Q: What chemical problem does this site on Pal, the peptidoglycan-associated lipoprotein of Gammaproteobacteria, pose for a binder?

A: It mixes nonpolar helical surface with charged side chains and an acidic loop, so a binder has to cover the former while accommodating polar groups that otherwise face water. All structures and binding effects here are computed estimates, untested by experiment.

Q: The target sequence is: MAGMGGSMVSADRIVYFDFDSADIRPESQTIIESNAGYLRGNPRIITQLEGHTDERGSREYNIALGERRANAVRQVMSAMGVSSQQIRVVSYGEERPAASGRDEQSHALNRRVEIVY

The starting 93-residue minibinder is: SAAERARAFMYELLHAIRRLYDEILRLYFNNGTDAQLDAVEDQLDALFDKIRDNPGRFASPAVQQNVHAILQEAKDDFLDVRAELERRARAAQ

The two are predicted to dock like this:
């Protein structure tokens, strides 16, 4: 029911990943399932799943990794019955960092999928 | 509980499908061998069998069918990759 966050994606709409991985962490399962329930209850709402990486690796590799991450989230939503018509997947690779540093704290914040409405 | 076990089974299957997706992409970019491709196909087929043979382990028939459809997408993508790698091998002769 709450309206959209302004310029920042809520923590309830961000899924984080380990280095070079598209595996869904156990703590992220509830985030994805809650959003899947919202989408199933609101068939006209479309989400965009935006995949991101840190800057290690080539730009081309990171576009592919971001897409794999976004698709991992999509697959959980699809298994829970969200229509493919409600889900768009985009990968930004390393090009839209949430944090600008090159340290592990910044990398961990950048390895993510944002669930955007 | 039965609900918790069904949830865990769904994630187990999706995790396995995703690992195969990662391997398919790796073989695509690194010109995977026939033996590597055969191993992926065997694993895809085993997952199809696991879904078919365990209907009671899903939360509902709908979830079973949804997971099956996801695996079918991975199989279709795999076959496209296999065809492309065969084309690359012929072009290199």

What does Met10→His, in the binder's first helix, do?

A: Predicted binding is greatly reduced. Methionine rests against target Ala79, and a polar ring may suit that spot poorly, but this design cannot be placed reliably, so its contacts are unknown.

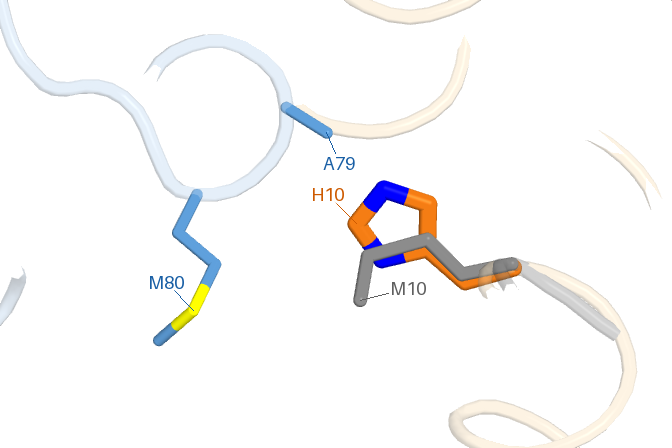
Met10→His overlaid on the earlier pose near target Ala79 and Met80, with the old side chain gray, the new orange and target residues blue. These views use one predicted model apiece and draw its polar contacts as dashes; only those that persist from model to model count as bonds in the text.

Q: And Asn66→Asp, in the third helix?

A: It sharply reduces predicted binding. Asparagine touches target Ala79 and hydrogen-bonds to its backbone. Aspartate is similar in size, so its negative charge is the likely problem, though no dependable pose is available to confirm that.

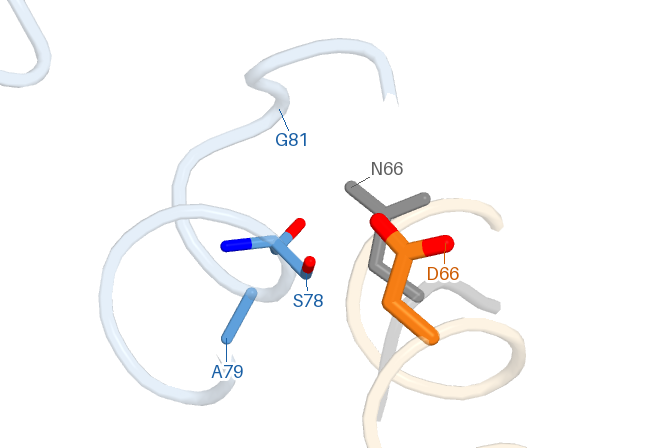
Asn66→Asp beside target Ser78, Ala79 and Gly81.

Q: What about Asn66→Val?

A: Predicted binding is essentially unchanged. Valine gives up the hydrogen bond but lies against target Ser78 and Ala79, while binder Arg19 and Arg26 gain salt bridges to the acidic loop. The bond appears replaceable. The start remains the working design.

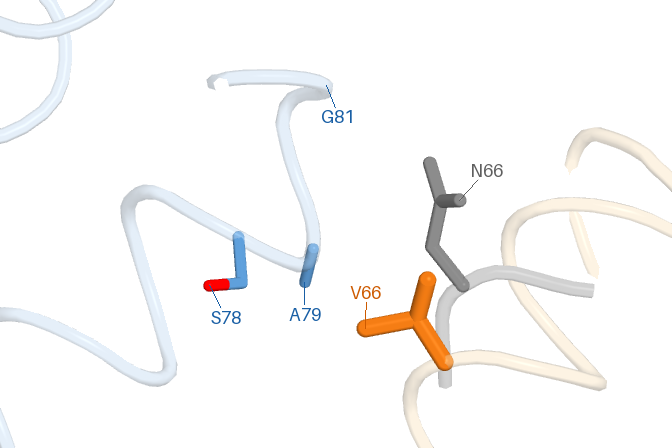
Asn66→Val with target Ser78, Ala79 and Gly81.

Q: How does Tyr21→Thr, in the first helix, fare?

A: Predicted binding is improved, and this becomes the working design. Tyrosine only grazes target Gln75, and threonine has no consistent partner, so the contacts do not explain the gain. Removing a bulky ring may let the helix settle more comfortably.

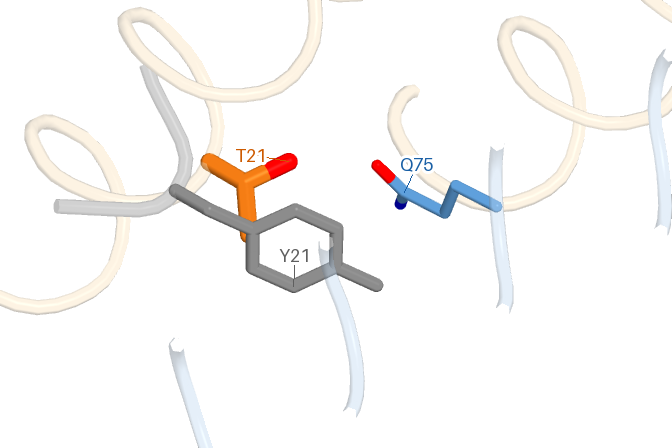
Tyr21→Thr near target Gln75.

Q: What follows from Tyr11→Thr in the same helix?

A: This replacement reduces predicted binding. Tyrosine spans target Gln29, Glu33 and Val76 and hydrogen-bonds to Glu33, whereas threonine just brushes Gln29. Binder Arg7 also loses its hydrogen bond to target Gln29. Threonine keeps a hydroxyl but apparently lacks the reach to use it.

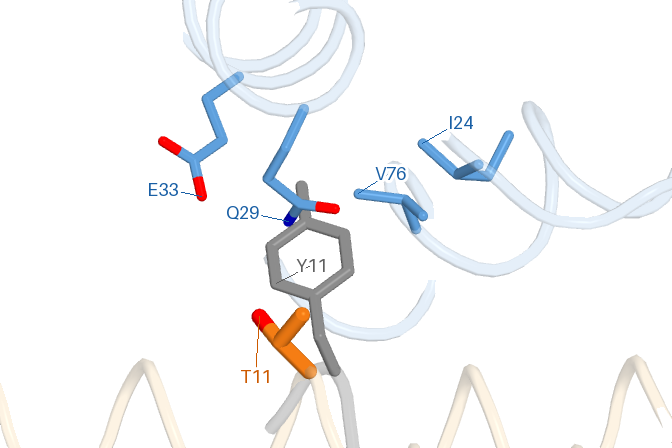
Tyr11→Thr among target Ile24, Gln29, Glu33 and Val76.

Q: And Val63→Ile, in the third helix?

A: Predicted binding stays about level, so valine is kept. Both side chains only skim target Ala79, and the extra carbon finds nothing new to cover.

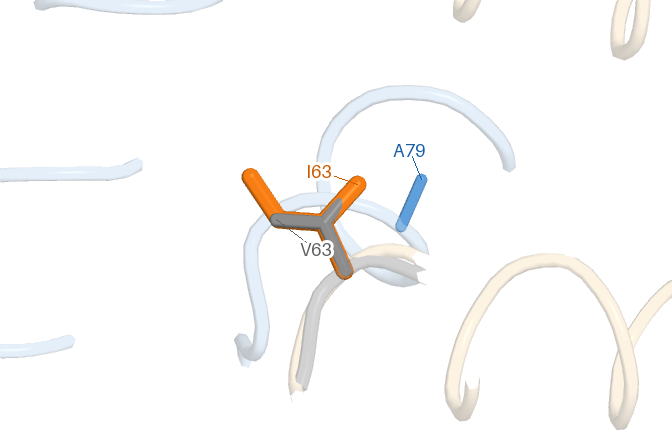
Val63→Ile near target Ala79.

Q: What does Ile70→Tyr do, further along that helix?

A: It brings a large reduction in predicted binding. Isoleucine fits against target Gln75, Ser78 and Ala79, while tyrosine retains only Gln75. The long, flat ring probably cannot nestle against the target helix as a compact, branched side chain does.

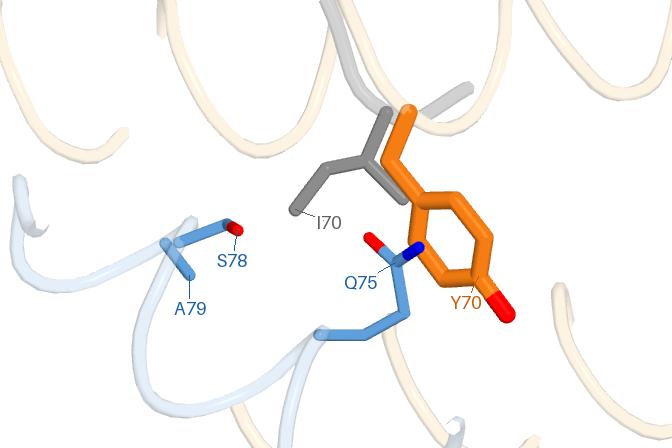
Ile70→Tyr with target Gln75, Ser78 and Ala79.

Q: What about Tyr11→Pro?

A: Predicted binding is greatly reduced. Proline holds none of tyrosine's contacts, and the binder shifts, separating its Arg7 from target Gln29 and Glu33 and breaking its Asn66 hydrogen bond to target Ala79. Lacking a backbone amide hydrogen, proline may also distort the first helix.

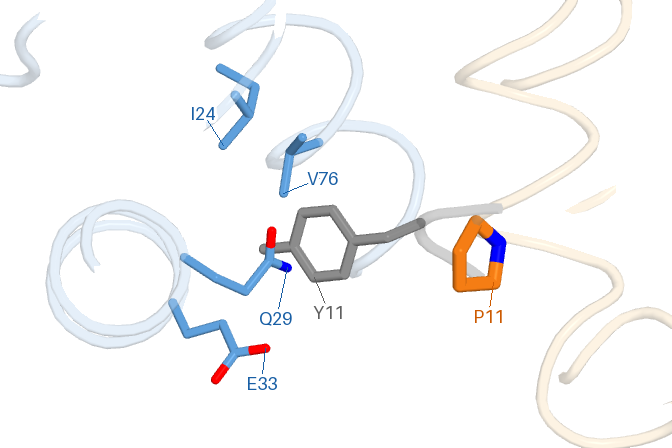
Tyr11→Pro among target Ile24, Gln29, Glu33 and Val76.

Q: How does Asn66→Arg compare with the working design?

A: Its predicted binding is reduced. Arginine keeps the backbone hydrogen bond to target Ala79 and reaches Gly81, but binder Leu14 loses target Ala79 and binder Ile70 loses target Ser78. Accommodating a long, charged side chain may disturb the surrounding fit.

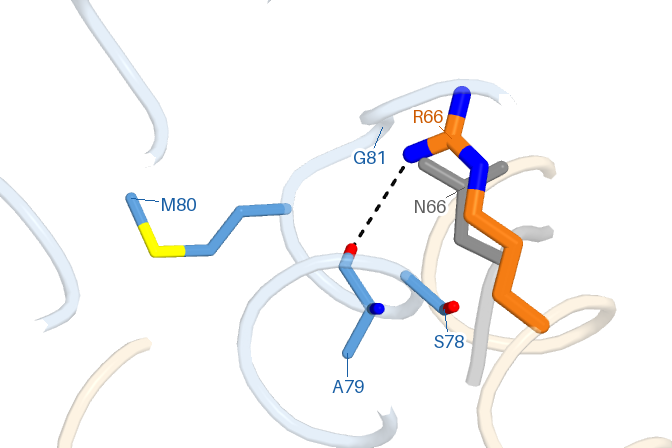
Asn66→Arg beside target Ser78, Ala79, Met80 and Gly81.

Q: And Arg18→Thr, in the first helix?

A: It improves predicted binding and joins Thr21 in the working design. Arginine touches target Ala22 and Ala72, hydrogen-bonds to the Ala22 backbone and forms a salt bridge with Asp23. Threonine simply sits against Ala22 and Asp23.

Its neighbors gain, however: binder Thr21 now hydrogen-bonds to target Arg68, and binder Asp22 to the backbone of target Ala22. A shorter side chain plausibly allows a closer fit, outweighing a salt bridge whose partners could also be satisfied by water.

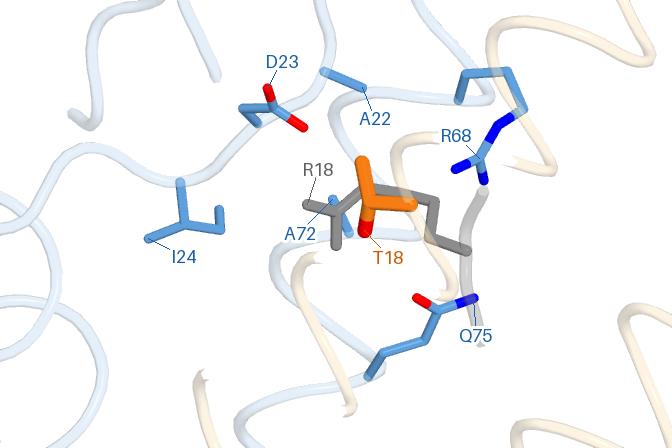
Arg18→Thr with target Ala22, Asp23, Arg68 and Ala72.

Q: What happens with Asn66→Trp?

A: Predicted binding is reduced. Tryptophan touches target Ser78 and Ala79 but lacks the backbone hydrogen bonds that asparagine now makes to both, and binder Ile70 loses target Ala79. Valine tolerates similar losses, so bulk is the likelier cause.

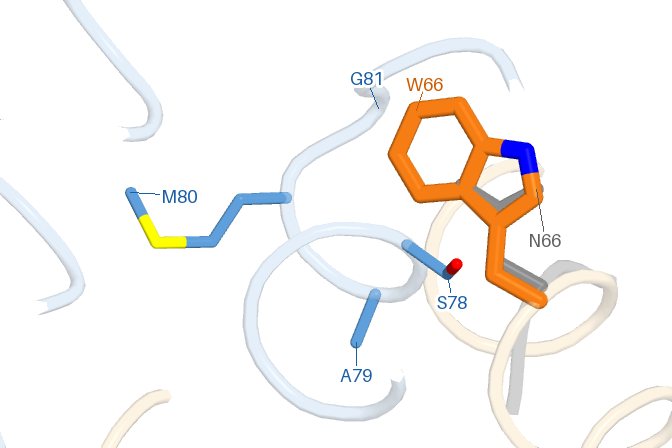
Asn66→Trp beside target Ser78, Ala79, Met80 and Gly81.

Q: And Leu14→Met, in the first helix?

A: There is no appreciable change in predicted binding, and leucine stays. Both cover target Val76, with methionine also reaching Gln75. Either nonpolar side chain seems adequate.

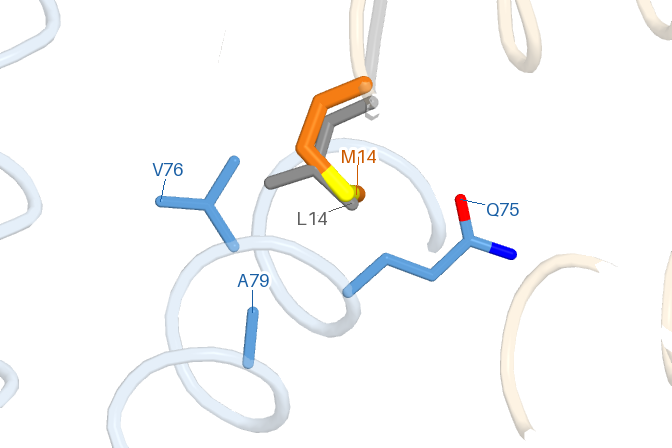
Leu14→Met near target Gln75, Val76 and Ala79.

Q: What does Tyr11→Lys do?

A: The design has reduced predicted binding. Lysine could in principle pair with target Glu33, yet it touches only Gln29, and binder Arg7 loses its hydrogen bond there. As with threonine and proline, the missing ring and its well-placed hydroxyl probably account for the loss.

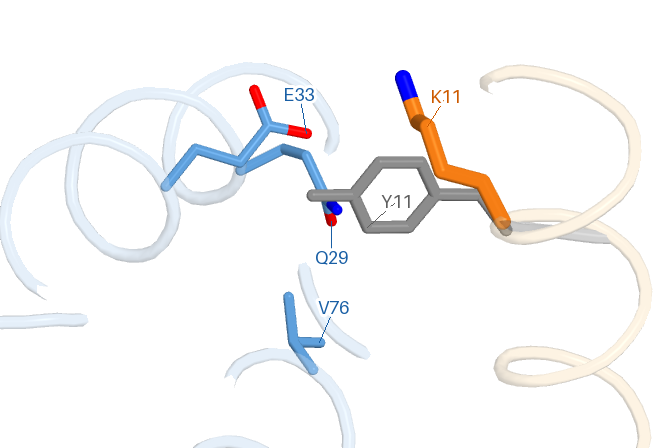
Tyr11→Lys with target Gln29, Glu33 and Val76.

Q: How about Val63→Thr?

A: Predicted binding is much the same, and valine remains. Threonine makes the same glancing contact with target Ala79, suggesting that this peripheral position is insensitive to modest changes in size or polarity.

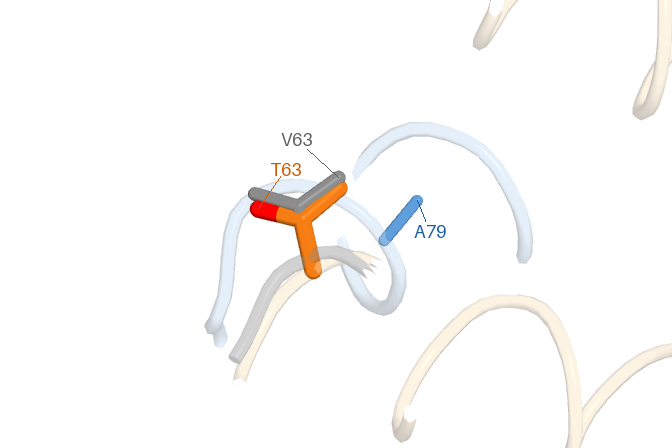
Val63→Thr near target Ala79.

Q: What comes of Leu25→Val, in the first helix?

A: That reduces predicted binding. Leucine reaches a nonpolar patch formed by target Tyr61, Ala64 and Leu65, while valine meets Arg68 instead. Binder Thr21 also loses its hydrogen bond to that arginine. Valine is hydrophobic too, but seems too short for the patch.

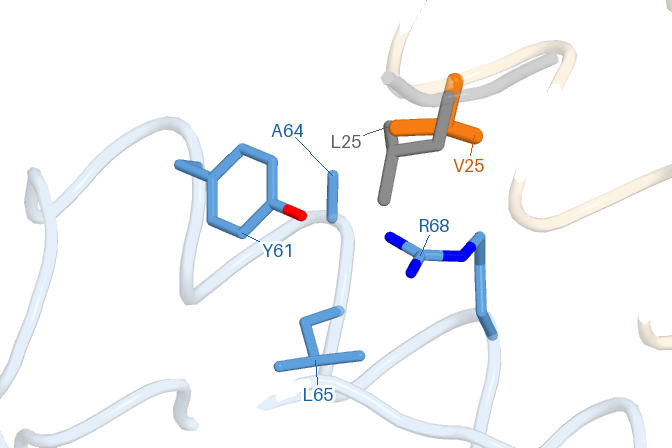
Leu25→Val among target Tyr61, Ala64, Leu65 and Arg68.

Q: And Asn66→Gln?

A: It leaves predicted binding roughly unchanged and is not carried forward. Glutamine leans on target Ser78 and Ala79 without asparagine's backbone hydrogen bonds. Elsewhere, target Arg68 trades a hydrogen bond with binder Thr21 for a salt bridge with binder Asp77. Like valine, glutamine suggests that a neutral residue of moderate size suffices.

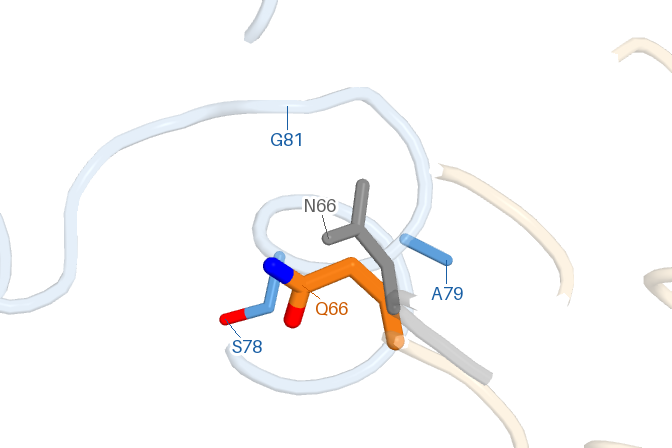
Asn66→Gln beside target Ser78, Ala79 and Gly81.

Q: What about Asp22→Phe, in the binder's first helix?

A: Predicted binding is about the same, so aspartate stays. Phenylalanine exchanges contacts with target Ser21 and Ala22, including the backbone hydrogen bond, for contacts with Asp20 and Leu65. Among other rearrangements, binder Leu25 loses target Leu65. The gains and losses may cancel.

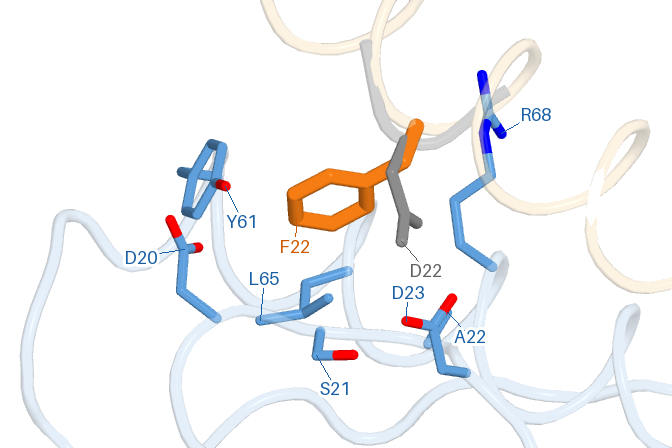
Asp22→Phe with target Asp20, Ser21, Ala22 and Leu65.

Q: Which design is best overall?

A: The one carrying Tyr21→Thr and Arg18→Thr. Its predicted binding is greatly improved over the start, and its interface is modeled with confidence.

Its sequence is: SAAERARAFMYELLHAITRLTDEILRLYFNNGTDAQLDAVEDQLDALFDKIRDNPGRFASPAVQQNVHAILQEAKDDFLDVRAELERRARAAQ

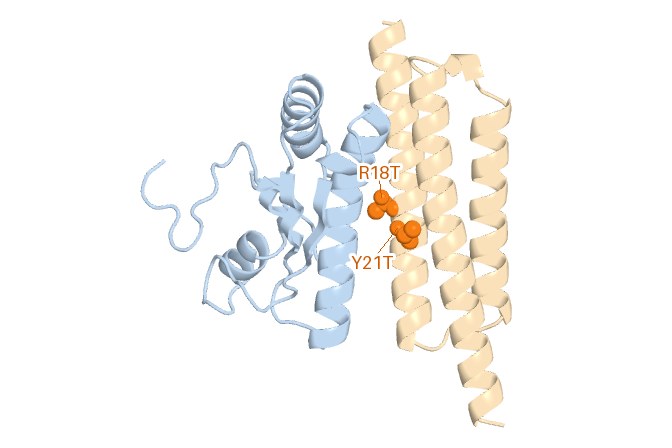
The final complex, with the target pale blue, the binder pale orange and the side chains that differ from the start as orange spheres.

Q: What does this target want from a binder?

A: The predictions favor well-fitted nonpolar contacts: binder Met10 on target Ala79 and Met80, binder Leu25 on target Tyr61, Ala64 and Leu65, and binder Ile70 on target Gln75 and Ala79. Binder position 11 favors tyrosine, which both covers target Val76 and hydrogen-bonds to target Glu33, while position 14 accepts leucine or methionine.

Near the acidic loop and target Arg68, small polar threonines are preferred at binder positions 18 and 21. Position 66 suits a neutral, moderately sized side chain, and positions 22 and 63 tolerate the replacements tried. Binder Arg7, Arg26 and Glu73 form modeled salt bridges with target Glu33, Asp20 and Arg74, respectively, though no design isolates their value.

On the binder, the predictions argue against histidine at 10, losing tyrosine at 11 (especially to proline), shortening 25, charge or great bulk at 66, and a large ring at 70.